Engineer: The target is an acetyltransferase family protein from Rickettsia: MQPIFTFRVVNFTEKNLSILIADSIGNPTTEKISQVLESYKNTKLHLIGCFIEENLIGIIGIEVLSIQAIIRHISVLKTFRSQGIGKQLILYIISHFTLKKITAETDDSAVNFYRALGFNCEIFEGKYNQRYNCTLHLQ

The starting nanobody, numbered sequentially along its chain: QVQLAESGGGLVQPGGSLRLSCSASGGNFLFLIMGWYRQAPGKQRELVASISNLNGGTTNYADSVKGRFTISRDNVEKRVYLEMNNLKPEDTAVYYCNAKLQRTDYWGQGTQVTVSS

A model of the two together, with the target as the first chain:
Amino acid sequence: MQPIFTFRVVNFTEKNLSILIADSIGNPTTEKISQVLESYKNTKLHLIGCFIEENLIGIIGIEVLSIQAIIRHISVLKTFRSQGIGKQLILYIISHFTLKKITAETDDSAVNFYRALGFNCEIFEGKYNQRYNCTLHLQ
Amino acid sequence: QVQLAESGGGLVQPGGSLRLSCSASGGNFLFLIMGWYRQAPGKQRELVASISNLNGGTTNYADSVKGRFTISRDNVEKRVYLEMNNLKPEDTAVYYCNAKLQRTDYWGQGTQVTVSS
Repeated sequence: MQPIFTFRVVNFTEKNLSILIADSIGNPTTEKISQVLESYKNTKLHLIGCFIEENLIGIIGIEVLSIQAIIRHISVLKTFRSQGIGKQLILYIISHFTLKKITAETDDSAVNFYRALGFNCEIFEGKYNQRYNCTLHLQ
Repeated sequence: QVQLAESGGGLVQPGGSLRLSCSASGGNFLFLIMGWYRQAPGKQRELVASISNLNGGTTNYADSVKGRFTISRDNVEKRVYLEMNNLKPEDTAVYYCNAKLQRTDYWGQGTQVTVSS
């Protein structure tokens, strides 16, 4: 039997939140983490957490623009990776928002995660490395 | 885009058991909420059971079948099952496999279950 996950909007005081934000951005600094958290006060942005026994173990941050969502941040605590939690976070978004598509920008390290979920990922040259624009069509 | 095929219906005596099966093709099975609905003559189609992939299989059951019916899914084979135990004449209906993505429903053709002496 798999552990029971719960999902809810993240309280900005949650333990592990700073670590999870840091894992989801490039070259994290204390100031960048604070700026990310501040941005989620915008009503178009939603920060959803995955919890086990009230402990935050993963996050997904999305920006909702009408019937589209852009994944801005996604991460899972290192010790809980490879247990399908990233997949569960995306399943939650699909179940709780009315969307025609979901997009994400990613790199070589994560592109296969999106492909396994059915995203179509197109390569482009980013500032520092090759990047991918990944799109999942729902309707 | 999603195609569903049911099997396992039939005639059974009260107190008996049946197992319904539904295979899904097309679409992305991972994101589908799978379910069974039933419709008796002269009645509205009603939810019997549903299952999503959240938390390894979050389920919901109609009150009238709780404790007697069990829904499950196999994500590798893209199948959903309904184990029906302690069947009653009131369970007689056409049972439909359902797949839901967002607001879109996909339906099978239905399989008859008849519970009668």

Analyst: Every structure, gain and loss discussed here is a computed estimate, not a measurement.

Engineer: The first mutant is N53D+L54F+G56I, in the nanobody's CDR2. Is its predicted binding weaker or stronger?

Analyst: The starting design has no reliable placement on the target, so the original residues have no known partners. The prediction is weaker. The mutant's placement is also uncertain, and the effects of the added charge and bulk cannot be separated.

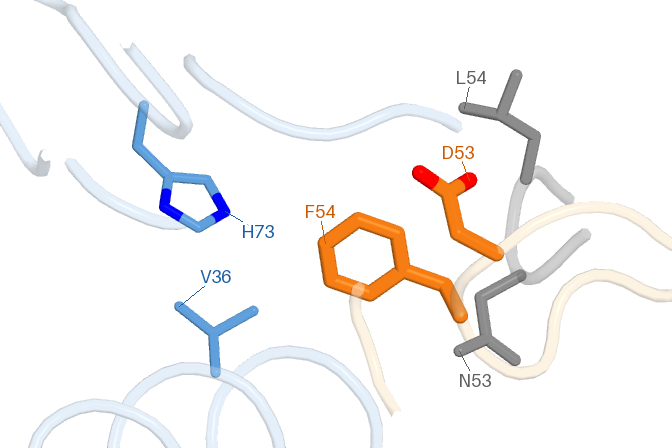
L54F and N53D near target V36 and H73, with the old binder laid onto the new pose; old side chains are gray, new ones orange and target residues blue. Throughout, dashed lines are the polar contacts of just the one model drawn; a bond that most other predictions lack is treated as absent in the text.

Engineer: What is the net predicted effect of Q102G, in CDR3?

Analyst: Q102 has no established contacts, and the model gives a net loss in binding. Glycine removes a polar side chain and loosens the backbone, but without a trustworthy complex I cannot say whether either matters.

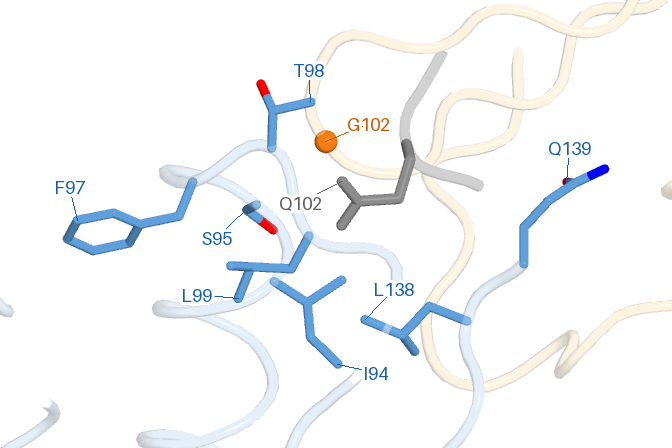
Q102G with target I94, F97, T98 and L99.

Engineer: How is F29S, in CDR1, expected to affect complex formation?

Analyst: F29's partners are unknown. Complex formation is predicted to be disfavoured. Serine gives up an aromatic ring that might support the loop, though that is a guess, as the binding mode stays unresolved.

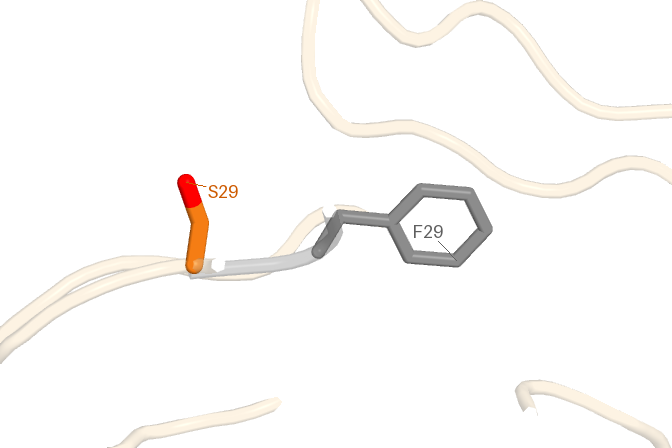
F29S, with no target residue close enough to be drawn.

Engineer: Does L54D make the modelled binding weaker or stronger?

Analyst: L54 cannot yet be assigned a contact, and the prediction is weaker. Aspartate would be costly to bury if this position faces a hydrophobic surface, but the mutant is placed too uncertainly to tell.

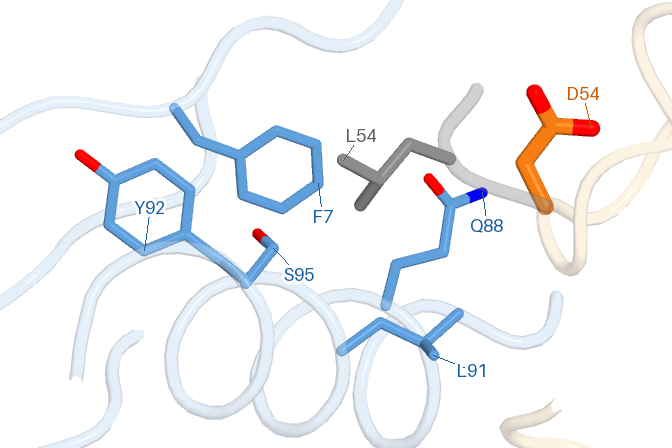
L54D with target Q88, L91 and Y92.

Engineer: What is the net computed effect of L30I+N53I+L101I, spanning all three CDRs?

Analyst: None of the original residues has a dependable contact. A net loss in binding is predicted. These branched, hydrophobic side chains bring no convincing interface, and no single change can be blamed.

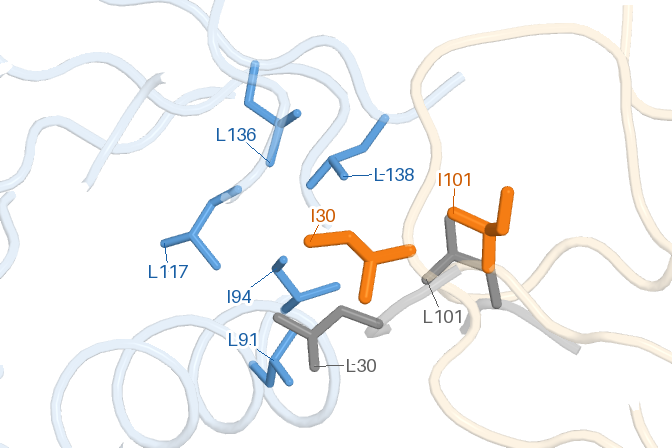
L30I and L101I near target L91, L117 and L138, with the old binder laid onto the new pose.

Engineer: What is predicted for complex formation with F31D, in CDR1?

Analyst: What F31 touches is unresolved. Complex formation is predicted to be disfavoured. A small charged group replaces a large ring, and there are still no credible contacts to explain the result.

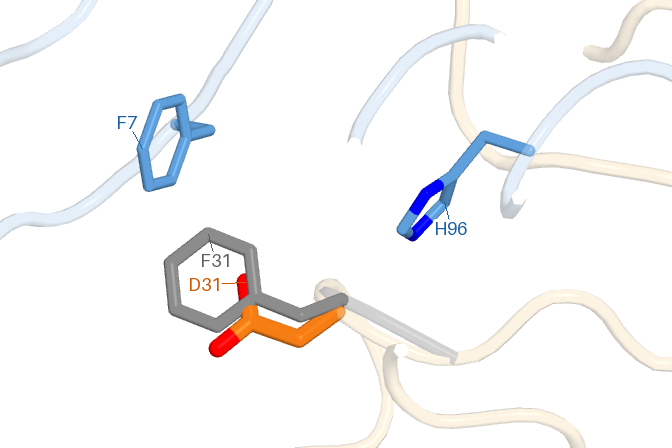
F31D near target F7 and H96, with the old binder laid onto the new pose.

Engineer: Is N55F, in CDR2, predicted to bind more weakly or more strongly?

Analyst: N55 has no known partner, and the model says more weakly. The docking remains uncertain. Asparagine often suits tight turns, so phenylalanine may disturb the loop, but that is conjecture.

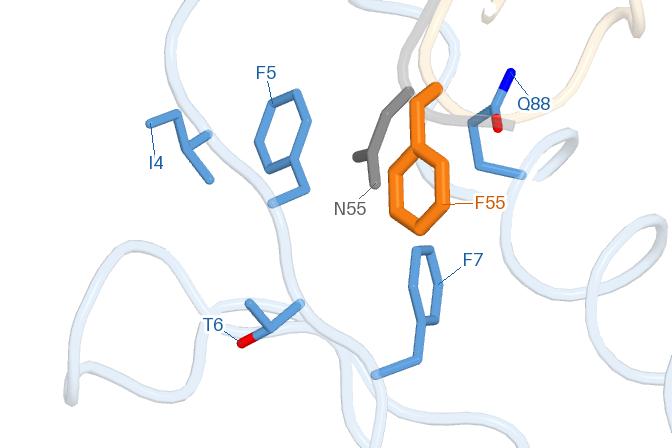
N55F with target F5, F7 and Q88.

Engineer: What net effect is expected from L30T, in CDR1?

Analyst: L30's contacts are undetermined, and the prediction is a net loss in binding. Threonine offers less hydrophobic surface, though with no settled pose the cause remains open.

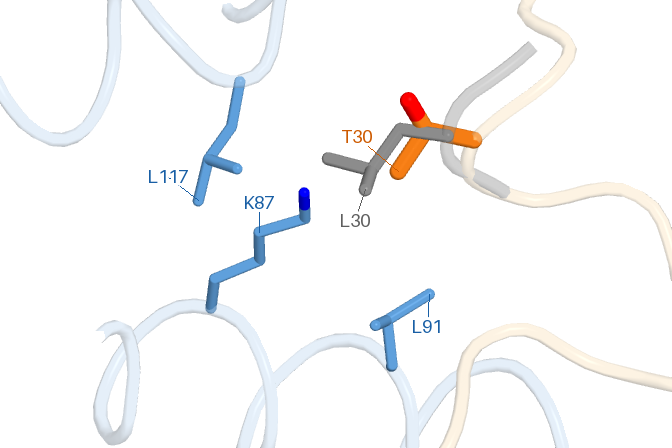
L30T with target K87, L91 and L117.

Engineer: How does Q102P affect complex formation in the model?

Analyst: Q102 still has no assigned partner. Complex formation is predicted to be disfavoured, again without a reliable placement. Glycine loosens a loop and proline stiffens it, yet both fare worse, hinting that glutamine's side chain is useful. The starting sequence remains the working design.

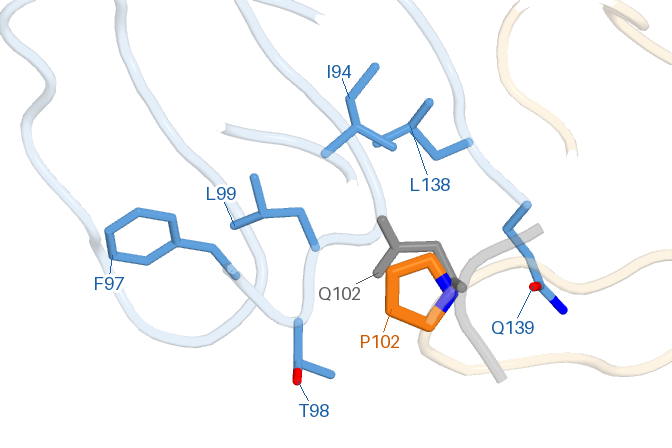
Q102P with target I94, F97, T98 and L99.

Engineer: Is predicted binding weaker or stronger with F31Y?

Analyst: F31 has no defined contacts to begin with. The prediction is far stronger, and this becomes the working design. A credible interface now appears: Y31 lies against the target's L91, I94, L136 and L138 and hydrogen-bonds to the backbone of target L117. Tyrosine adds only a hydroxyl, which probably fixes the ring's position on this hydrophobic patch. Phenylalanine lacks that anchor, and aspartate lacks the ring.

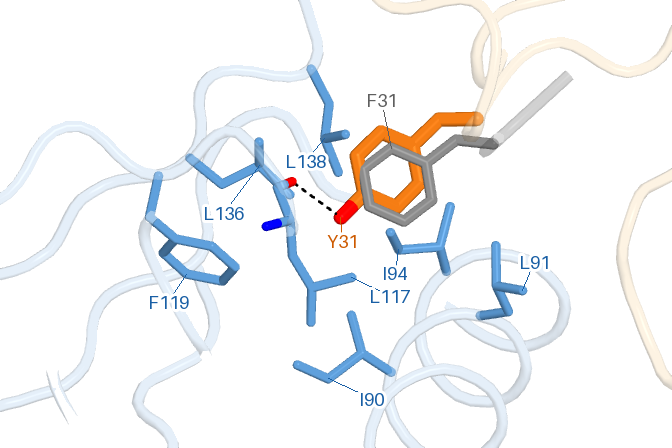
F31Y with target L91, I94, L117, L136 and L138.

Engineer: What is the net predicted effect of adding G56F, in CDR2?

Analyst: G56 only grazes the target's Q88. The model gives a large net gain in binding, so F56 is carried forward. Its ring rests against target F5, G84 and Q88, and its backbone hydrogen-bonds to Q88, although binder L30 loses contact with target L91. The ring likely covers surface that glycine leaves bare. The earlier G56I is no fair comparison, since it came with other changes and without Y31.

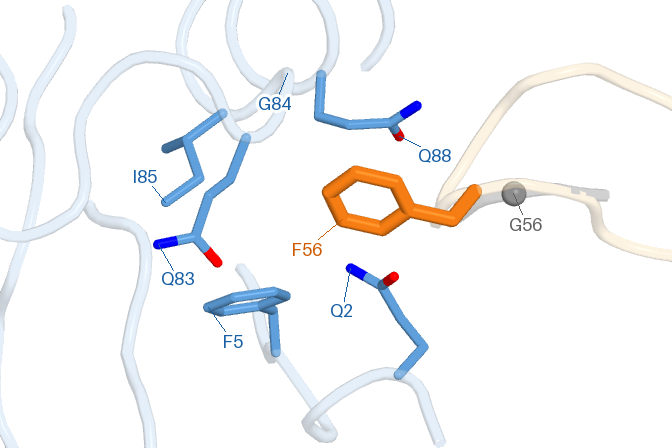
G56F with target F5, G84 and Q88.

Engineer: What does the model expect of L54N for complex formation?

Analyst: Binder L54 sits against L91 and Y92 on a target helix. Complex formation is predicted to be strongly disfavoured, so leucine stays. With asparagine, the nanobody no longer has a dependable placement. The two side chains are similar in size, which suggests that this spot needs hydrophobic character, consistent with the L54D result.

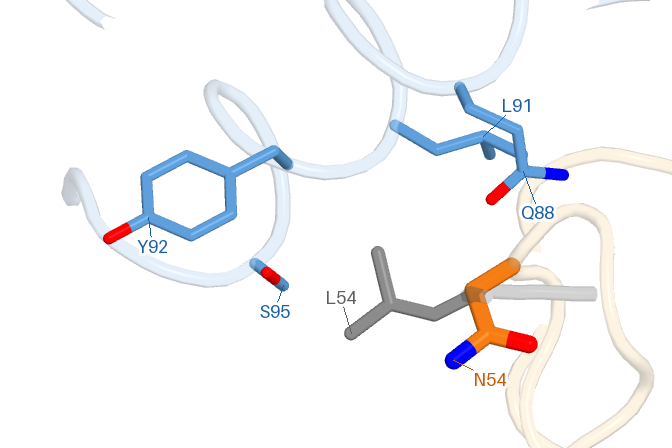
L54N with target Q88, L91 and Y92, the mutant laid onto the earlier design's pose.

Engineer: Is N28L+F56Y+Y106T weaker or stronger in the predictions?

Analyst: In CDR1, N28 just brushes target L117, G118 and L136. F56 has the contacts with F5, G84 and Q88, and Y106 in CDR3 skims target Q139. Predicted binding is stronger, and all three changes join the working design.

L28 now meets target L138. Y56 keeps the ring's contacts and the backbone bond, reaches target Q2, and hydrogen-bonds to the backbones of target Q83 and I85. T106 makes no lasting contact. The new packing and hydrogen bonds are both plausible contributors, but no mutant isolates them.

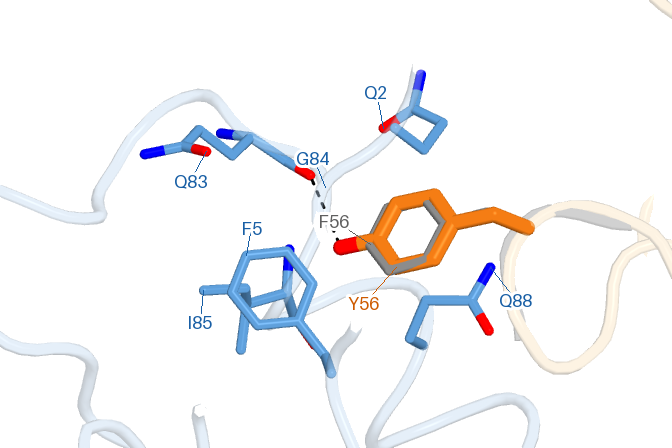
F56Y with target Q2, F5, Q83, G84, I85 and Q88.

Engineer: What net effect is computed for L30Y+L54I+L101Y?

Analyst: Binder L30 leans on target K87 and L117, L54 on target L91, and L101 on target L138. The prediction is a large net loss in binding, so the working design stands.

Locally, contacts grow. Y30 adds target L91 and a hydrogen bond to Q88, while I54 keeps L91. Y101 touches target I94, L138 and Q139 and bonds to the backbone of L99. However, binder Y31 loses L91, and binder Q102 loses its hydrogen bonds to the backbones of target I94 and F97. The bulky rings may displace better-fitting neighbours, though the blame cannot be divided among the changes.

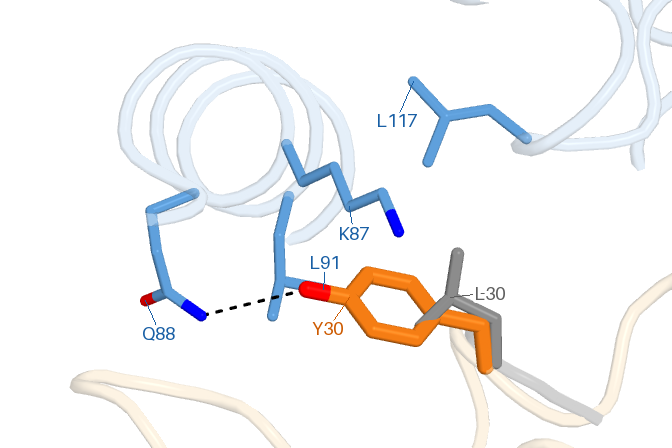
L30Y with target K87, Q88, L91 and L117.

Engineer: How is L28M+L54V+N55D predicted to affect complex formation?

Analyst: Binder L28 contacts target L138, L54 contacts target L91, and N55's backbone hydrogen-bonds to target Q88. Complex formation is predicted to be strongly disfavoured, and none of these changes is kept.

M28 touches both L136 and L138, and D55 retains the backbone bond, but V54 only skims target Q88, L91 and S95. Valine may be too short to cover the helix. The new charge at position 55 could also contribute, so the cause is not isolated.

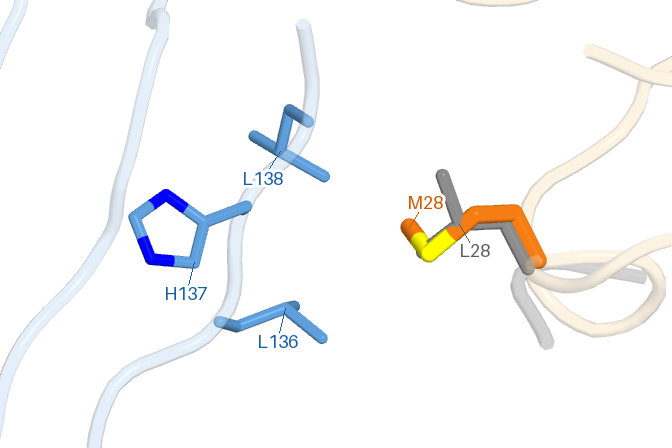
L28M with target L136, H137 and L138.

Engineer: Which design comes out best overall?

Analyst: The one carrying N28L+F31Y+G56Y+Y106T. It is predicted to bind far better than the start, with a confidently modelled interface: QVQLAESGGGLVQPGGSLRLSCSASGGLFLYLIMGWYRQAPGKQRELVASISNLNYGTTNYADSVKGRFTISRDNVEKRVYLEMNNLKPEDTAVYYCNAKLQRTDTWGQGTQVTVSS

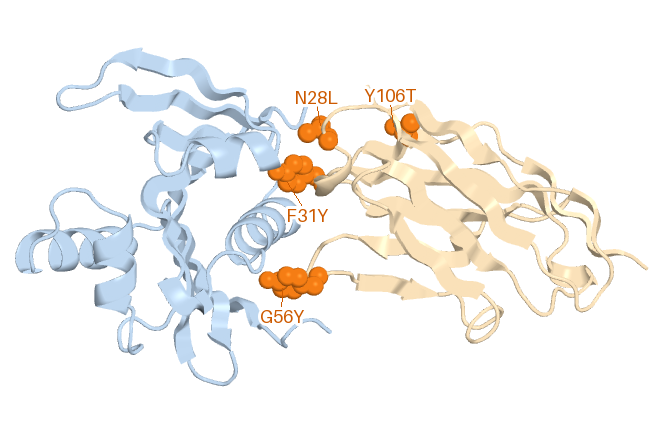
The whole final complex, with the target pale blue, the binder pale orange and side chains that differ from the start as orange spheres.

Engineer: What does this target want from a binder?

Analyst: The predictions favour aromatic rings on its hydrophobic surface, with hydrogen bonds to nearby backbone. The clearest support is for tyrosine at binder position 31, covering target L91, I94 and L136 while bonding to L117, and for a ring at binder position 56, against target F5, G84 and Q88. Tyrosine there also bonds to Q83 and I85.

Around these, the best design uses leucines: binder L54 on target L91, L30 on K87 and L117, and L28 and L101 on L138. The backbones of binder residues 53, 55 and 56 engage target Q88, while binder Q102 touches target T98 and bonds to the backbones of I94, F97 and L99.

The predictions argue against polar residues at binder position 54, and even other hydrophobic ones there appear only in poorer combined mutants. With less certainty, they disfavour aspartate at 31 and glycine or proline at 102. They also caution against extra bulk at 30 and 101 that gains contacts at the expense of Y31 and Q102.